# A minibinder against a putative Burkholderiaceae activation/secretion protein

## The starting interface

The target is a putative activation/secretion signal peptide protein from Burkholderiaceae, possibly a single domain of it.

Target sequence: MIERSQNDVLGVQFRLSKRFGKNFVDDTEIPQQRRNNTVVETGLTDRHYFGAAQFDGSLMLRHGVGDLGAQDDTLADGGGPTWHYRMLVADANLSVPFKLGGQPLRYVTTFRGQFTNDHLYSIDAITIGSRYTVRGFDGEMSLLGDRGFYWRNELQAPIGNTGLSLYGGLDYGHVYGPSTVGLAGTQLAGAVIGLRGGWGTRAGSFSYDLFAGTPVYKPAAFQTARVTAGFQLIYQY

Starting 83-residue binder: KIIILFFEFSPNKIFFLFILISDDDIFVIIAEFNPDDGELGVLVENAPPDDDDDDLTREELEQLQEQYMERFRRRFRRRRRRQ

Here is the predicted structure of the unmutated complex.
Amino acid sequence: MIERSQNDVLGVQFRLSKRFGKNFVDDTEIPQQRRNNTVVETGLTDRHYFGAAQFDGSLMLRHGVGDLGAQDDTLADGGGPTWHYRMLVADANLSVPFKLGGQPLRYVTTFRGQFTNDHLYSIDAITIGSRYTVRGFDGEMSLLGDRGFYWRNELQAPIGNTGLSLYGGLDYGHVYGPSTVGLAGTQLAGAVIGLRGGWGTRAGSFSYDLFAGTPVYKPAAFQTARVTAGFQLIYQY
Amino acid sequence: KIIILFFEFSPNKIFFLFILISDDDIFVIIAEFNPDDGELGVLVENAPPDDDDDDLTREELEQLQEQYMERFRRRFRRRRRRQ
Repeated sequence: MIERSQNDVLGVQFRLSKRFGKNFVDDTEIPQQRRNNTVVETGLTDRHYFGAAQFDGSLMLRHGVGDLGAQDDTLADGGGPTWHYRMLVADANLSVPFKLGGQPLRYVTTFRGQFTNDHLYSIDAITIGSRYTVRGFDGEMSLLGDRGFYWRNELQAPIGNTGLSLYGGLDYGHVYGPSTVGLAGTQLAGAVIGLRGGWGTRAGSFSYDLFAGTPVYKPAAFQTARVTAGFQLIYQY
Repeated sequence: KIIILFFEFSPNKIFFLFILISDDDIFVIIAEFNPDDGELGVLVENAPPDDDDDDLTREELEQLQEQYMERFRRRFRRRRRRQ
């Protein structure tokens, strides 16, 4: 029997989120300055298969609203930031397995972009220069913008049948908008090498990642270490 | 329950983050030591989870970690400049 399975999984996503937070000024909590935000998101998701390769993407419209007790804007009339923003958020991931000289390899590329004409508070801004954005930086400084993107690239190699994979990566990011005024610059690029793996037990699952990274490009005034290393362990049960 | 343990090292910084997510609360410890000037910044926070924290994906966990790291950086940077 011949049946062609679909190579796509299309989805529609809706999300309503409330965000509460406490604010401190010089180590003093000020209870009346707690954040109260409402965010509505809607958009499309897609997973597409190209033989052994897999694409995952989403395109989301995200809207900060005044509903459900959310706080109002206080600074937007003077050109300041708004809680009532509209933005487009794009995510993409492409995973491509292949072989080189008999060695199995996997290329993974990841993109995230955030696009808006609004001036944002920093909590809603896109940030680059961290473990989950543009790697290779120590995190003492980062760049943020109202709009921007980062693009991460990894080449991964399993080490025999050990459950470990060696990887190398090269990442790039660029931020834009009114929130970039006063930054050391707007672009970062970094490189990383690492070792990751994990295992499951009846009590739960472990995953681990041991890494080191270095800047490839930074603005002259951007302060960061030449080498940053670390590890992460996640246990879920 | 979810436990996140993260360490990051550079010549000028030793950074530690611990997050425990349980049904009743989120417990966070962040510490950063700068060996050049000997400064230590510490954030300890315990907060009830939001209604949507009980079903977190990997991506949502990473976003939560970044939010706490950014909160710490702002508080620690302000104290550093006052010294």

The binder's first strand pairs with target strand A229–Y237 through backbone hydrogen bonds from K1, I3, L5, F7 and F9. Along the binder's helix, E62, Q65 and E66 rest against target Y132, and R80 forms a salt bridge with target E140.

All structures and outcomes are computed rather than measured, with each mutation's effect inferred from how a structure prediction model scores the interface. Each variant is built on and compared with the parent, the best design so far. Mutations always refer to the binder.

## The paired strand and its surroundings

Variant 1, with F9L, P11I and E66Q, is predicted to be tolerated, and the parent stays. L9 keeps the backbone bond to target A229 but gives up the ring's packing on G230 and F231, which therefore seems dispensable. Loop residue 11 remains peripheral, and Q66 still lies against target Y132.

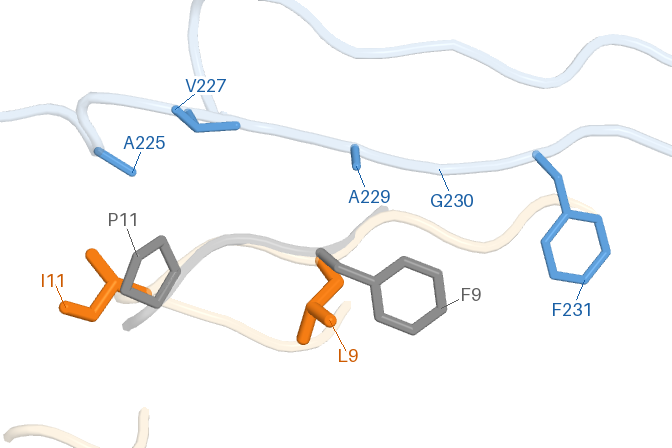
F9L and P11I near target A225, V227 and A229–F231, with old side chains gray, new ones orange and target residues blue. Dashes in these pictures mark polar contacts in a single prediction; only those that persist from model to model count as bonds in the text.

Variant 2 combines I4D, E32A and R73L and is expected to be a weaker binder. The model can no longer place it reliably. Binder I4 packs on target I234 in the parent, so a charged aspartate with poor strand propensity is a plausible cause, though the other mutations may contribute.

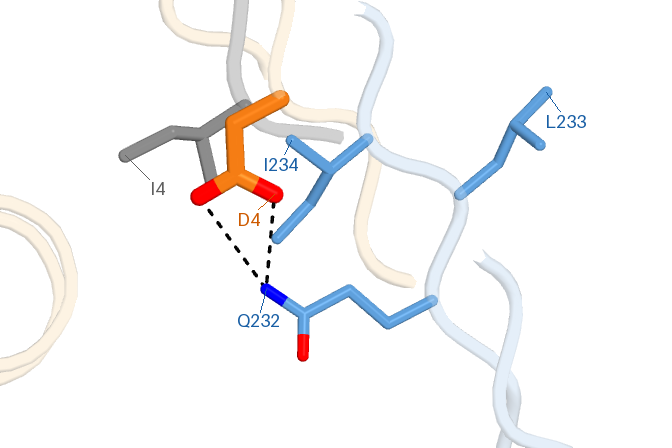
I4D beside target Q232, L233 and I234.

With F9N, D50Q, E70Q and R75G, variant 3 is less likely to bind, by the model, and has no dependable pose. Only F9 has steady target contacts in the parent. Since leucine is tolerated there, asparagine may be too polar, or glycine at 75 may destabilize the helix.

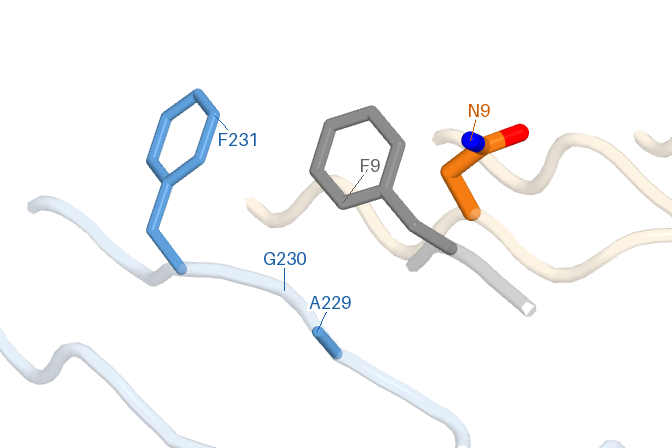
F9N beside target A229, G230 and F231.

E8D, R58F and R80L lower the predicted affinity of variant 4, whose placement is again uncertain. The shorter aspartate may disturb the strand where binder E8 meets target T228, and L80 cannot form the salt bridge to target E140. These effects cannot be separated.

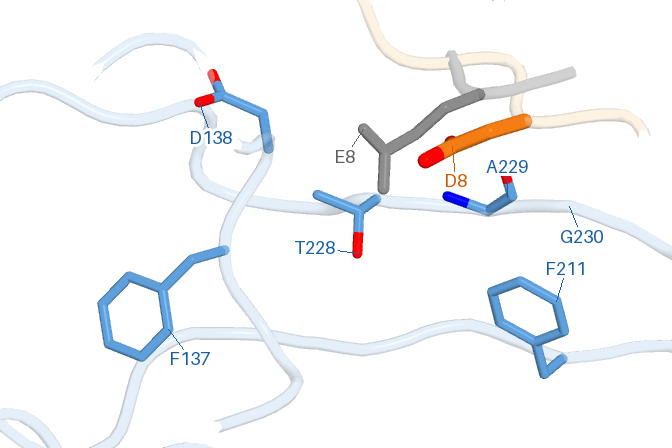
E8D among target F137, D138, F211 and T228–G230.

Variant 5 carries F7Q, E8M and R73F, a set predicted to be damaging. No convincing complex emerges. Glutamine replaces a ring that lies against target F231, possibly removing useful nonpolar contact, but its strand neighbor changes too.

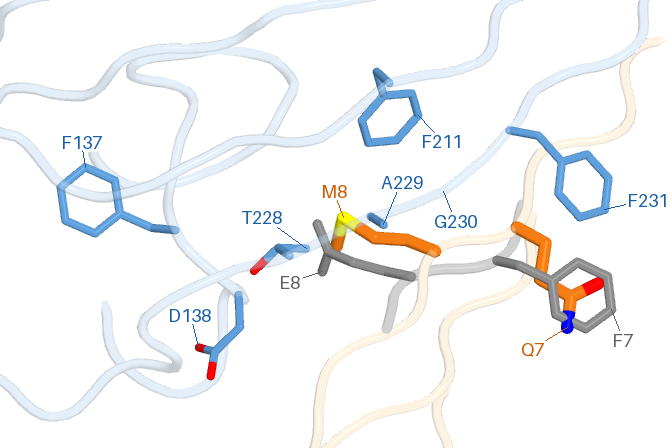
F7Q and E8M near target F137, D138, F211 and T228–F231.

## Where strand and helix meet the target

Variant 6 introduces D52S, Q65F and R75Y and is level with the parent by the score, so it is set aside. F65 still packs on target Y132 but cannot make glutamine's hydrogen bond. The pose shifts and binder E60 gains a salt bridge to target R15, perhaps compensating.

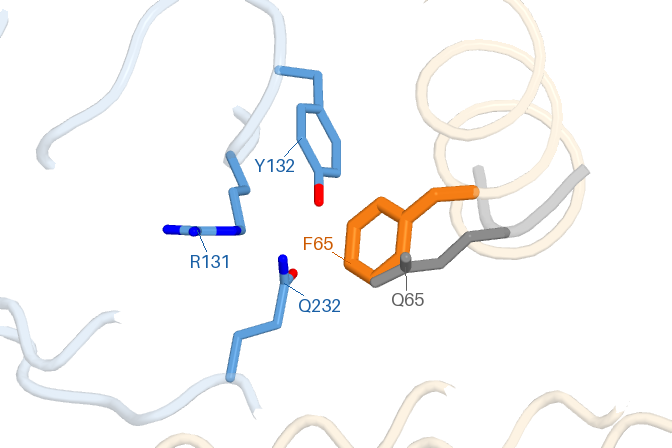
Q65F near target R131, Y132 and Q232.

For variant 7, with L5I, S10T and Q63D, predicted affinity increases, and it becomes the parent. I5 adds side-chain packing on target L233 to its backbone bond, while T10 settles against A225 and T228, which serine only grazes. Both new residues are β-branched, a shape that suits strands. D63 has no steady contact, and binder K13 trades packing on target D138 for a salt bridge to E140.

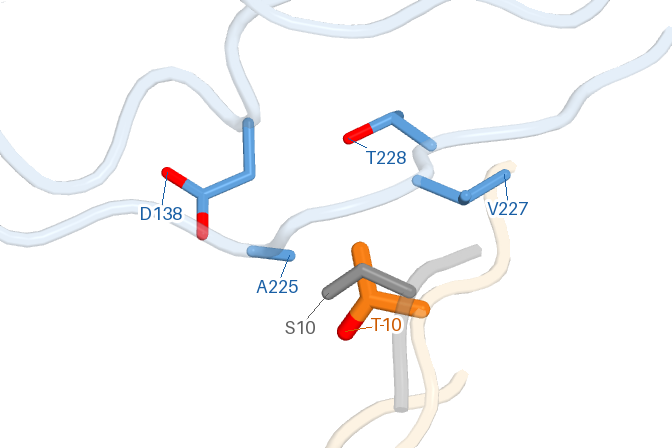
S10T near target D138, A225, V227 and T228.

Variant 8, carrying K1G, E8Q and E59R, is expected to be a stronger binder, and all three mutations carry forward. G1 loses packing on target Y237 but keeps the backbone bond. Q8 stays against T228 and now hydrogen-bonds to the backbone of target D138; a neutral amide plausibly suits that acidic neighbor better than glutamate does. R59 hydrogen-bonds to target Y150, although it sits near the like-charged R112. Binder D52 and E60 form salt bridges with target R15, while K13 loses its bond to D138.

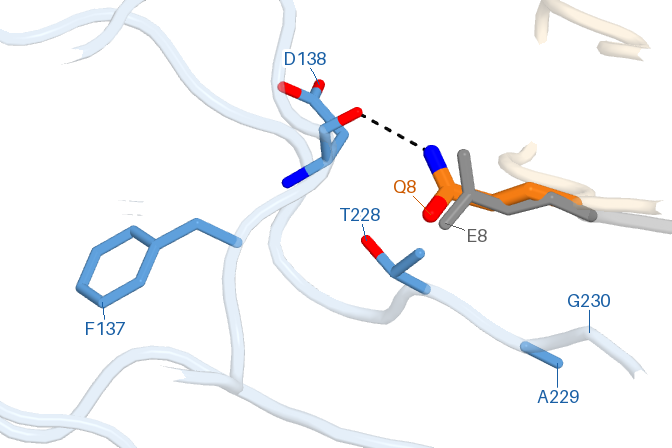
E8Q near target F137, D138 and T228–G230.

## The helix face

P11Y, E60W and Q65L make variant 9 far inferior by the score. W60 forfeits the salt bridge to target R15, L65 loses hydrogen bonds to Y132 and Q232, and Y11 finds no steady partner. The pose shifts, and binder I5 no longer packs on target L233. Because nonpolar F65 is tolerated in an earlier parent, lost polarity at 65 is an incomplete explanation.

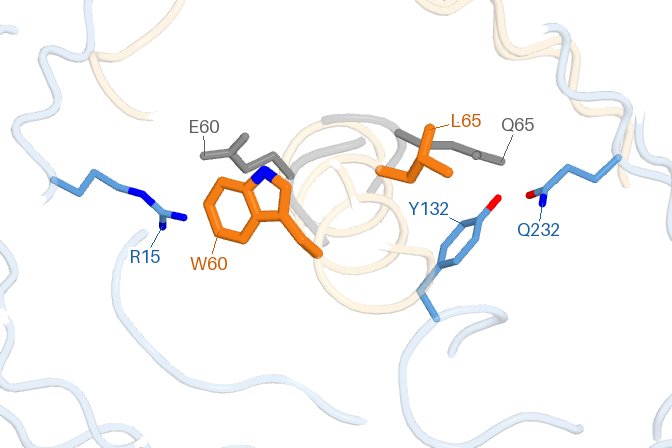
Q65L and E60W with target R15, Y132 and Q232.

Variant 10 brings E66L, M69H, E70R and R71E, which together are predicted to be advantageous and define the next parent. L66 gives up a hydrogen bond to target S130 but stays against Y132. Two previously idle positions engage: H69 packs on Y132 and bonds to the G139 backbone, while R70 donates hydrogen bonds to T127 and the backbone of S122 and A125. Binder E62 gains a salt bridge to target R152. This wider helix contact probably outweighs the losses, which include the D52–R15 and Q65–Y132 polar links.

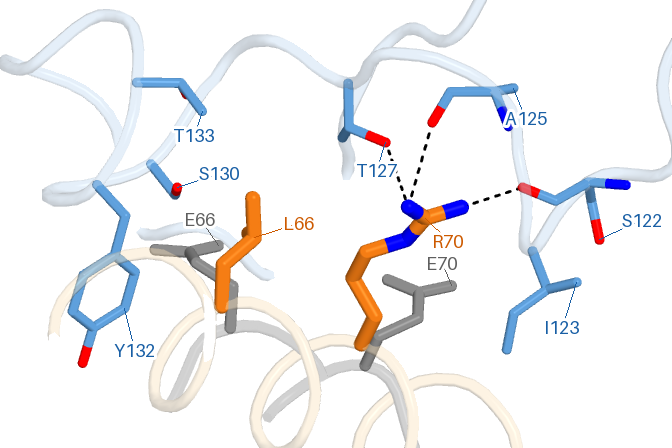
E66L and E70R near target S122, I123, A125, T127, S130, Y132 and T133.

## The strand's side chains and nearby helix positions

With I2L, F7V, R73Q and R74H, variant 11 is expected to be a weaker binder. L2 and V7 preserve their contacts, though valine offers target F231 less surface. The clearer loss is on the helix, where neither Q73 nor H69 retains a hydrogen bond to the target's G139 backbone. Arginine's reach and charge may suit this spot beside E140.

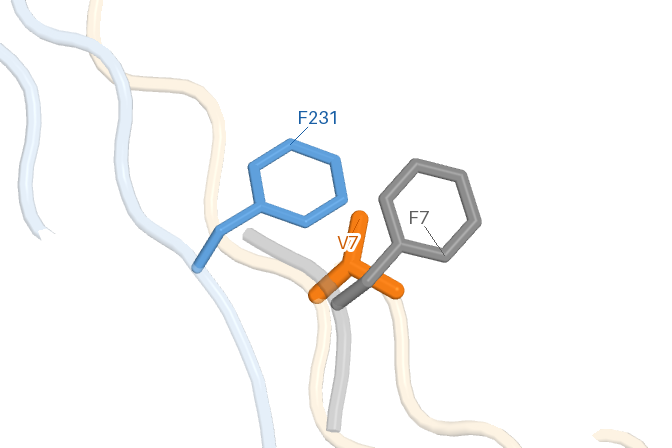
F7V beside target F231.

F7M, E62D and R75Q leave predicted affinity essentially unchanged in variant 12, and the parent is retained. Methionine, long and nonpolar, maintains both backbone pairing and packing with target F231, so a ring appears optional. The shorter D62 loses the salt bridge to target R152 and rests on Y132 instead.

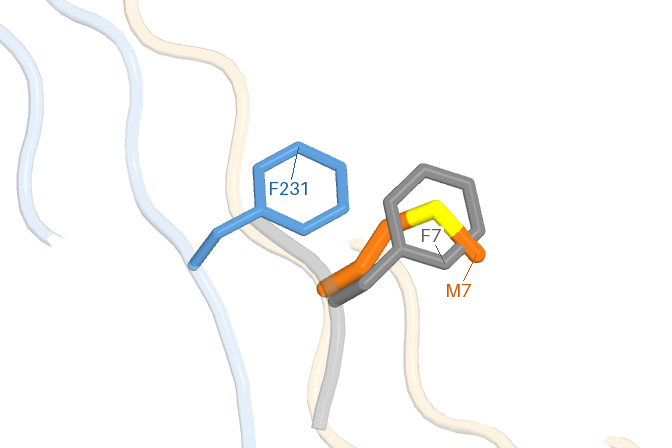
F7M beside target F231.

Variant 13, with I4V, D37T and P48E, is more likely to bind, by the model, and takes over as parent. V4 packs on target Q232 and I234 just as isoleucine does, and binder L61 now reaches I234 too. The smaller side chain may make room for the helix. The two loop mutations lack steady target contacts, but indirect effects remain possible.

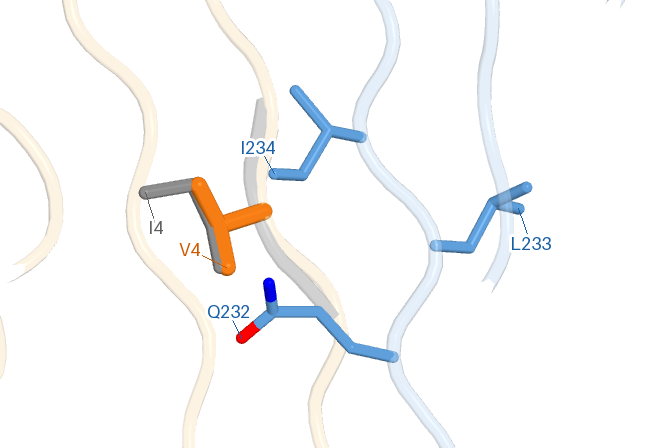
I4V beside target Q232, L233 and I234.

Predicted affinity falls sharply for variant 14, which carries V4F, F7N, D63E and R80N. F4 and N7 keep their strand contacts, E63 keeps the salt bridge that D63 now makes with target R112, and position 80 is already disengaged. The losses lie elsewhere on the helix: binder E62, L66 and H69 give up links to target R152, Y132 and G139, respectively. A bulky F4 may crowd the helix, and polar N7 may match target F231 poorly.

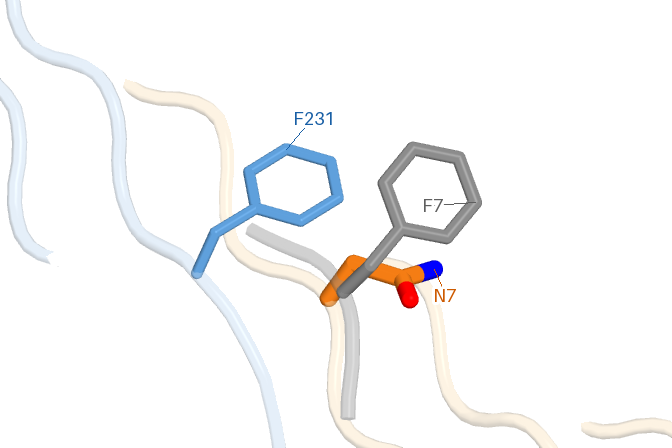
F7N beside target F231.

## The neighboring strands and loops

Variant 15 makes K13Q, D55E and R77Y and is predicted to be neutral, so it is not carried forward. Q13 exchanges the salt bridge to target E140 for hydrogen bonds to E140 and the D138 backbone, apparently an even trade. The other two positions lose only glancing contacts.

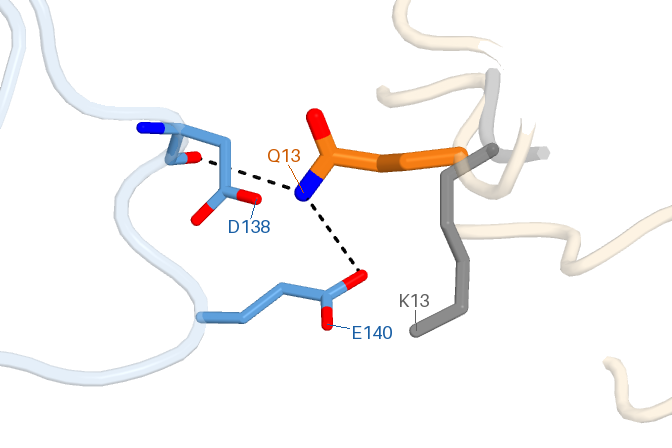
K13Q near target D138 and E140.

L17M, D50E and R58P make variant 16 superior by the score, and it becomes the parent. The contacts do not explain the gain: M17 only brushes target Y132, E50 has no steady partner, and P58 drops arginine's packing on I234. Proline near the start of the helix might favor a useful local conformation.

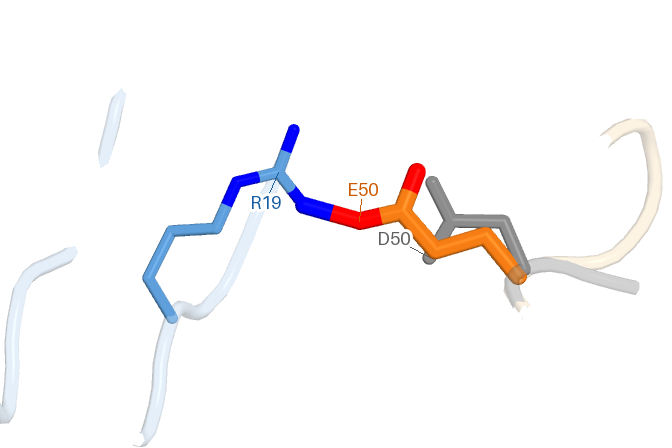
D50E with target R19.

Variant 17, with K13S, E32N and V44I, is expected to bind about as well as the parent, which stays. S13 hydrogen-bonds to target E140 in place of the salt bridge, and N32 removes a like charge near it, so the effects may cancel. I44 has no steady contact.

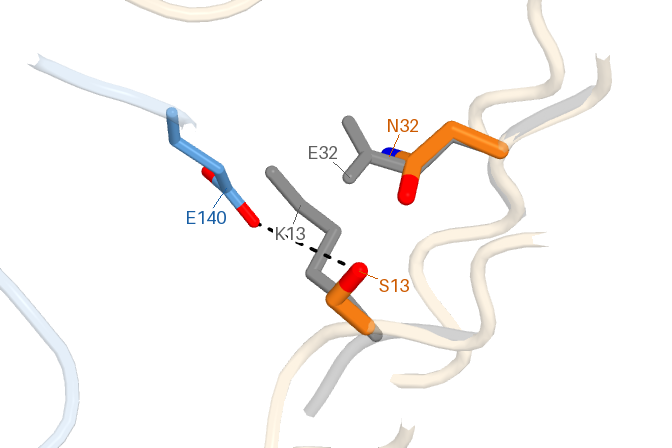
K13S and E32N near target E140.

## What the predictions favor

The best design is variant 16, predicted to bind far better than the start, with a confidently modelled interface.

Its sequence: GIIVIFFQFTPNKIFFMFILISDDDIFVIIAEFNPDTGELGVLVENAEPEDDDDDLTPRELEDLQLQYHREFRRRFRRRRRRQ

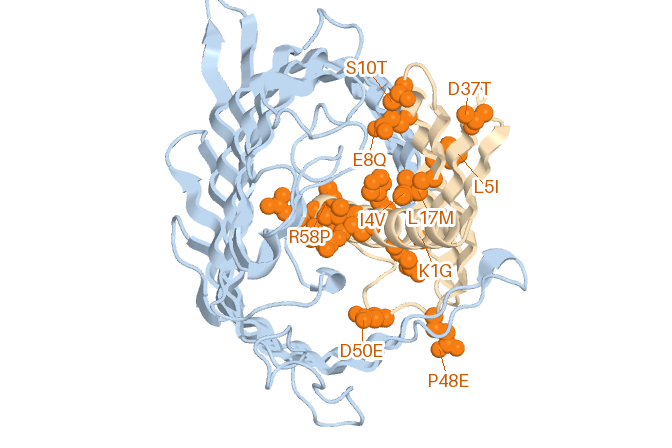
The whole final complex, with the target pale blue, the binder pale orange and side chains that differ from the start as orange spheres.

Mutations always arrive in groups, so individual preferences are inferences. The predictions favor a binder strand paired with target A229–Y237, with compact β-branched residues at 4, 5 and 10, phenylalanine at 6, a large nonpolar side chain at 7, glutamine at 8 and a nonpolar residue at 9. Binder position 13 accepts several hydrogen-bond donors facing target E140.

On the helix, the favored design covers target Y132 with Q65, L66 and H69, and offers donors at 69, 70 and 73 to the target backbone at S122, A125 and G139. Acidic residues at binder 52, 62 and 63 meet target R15, R152 and R112, while binder R59 pairs with target D91.

The predictions argue against aspartate or a bulky ring at 4, polar amides at 7 or 9, aspartate or methionine at 8, and combinations that strip away the helix's polar links to target R15 or G139.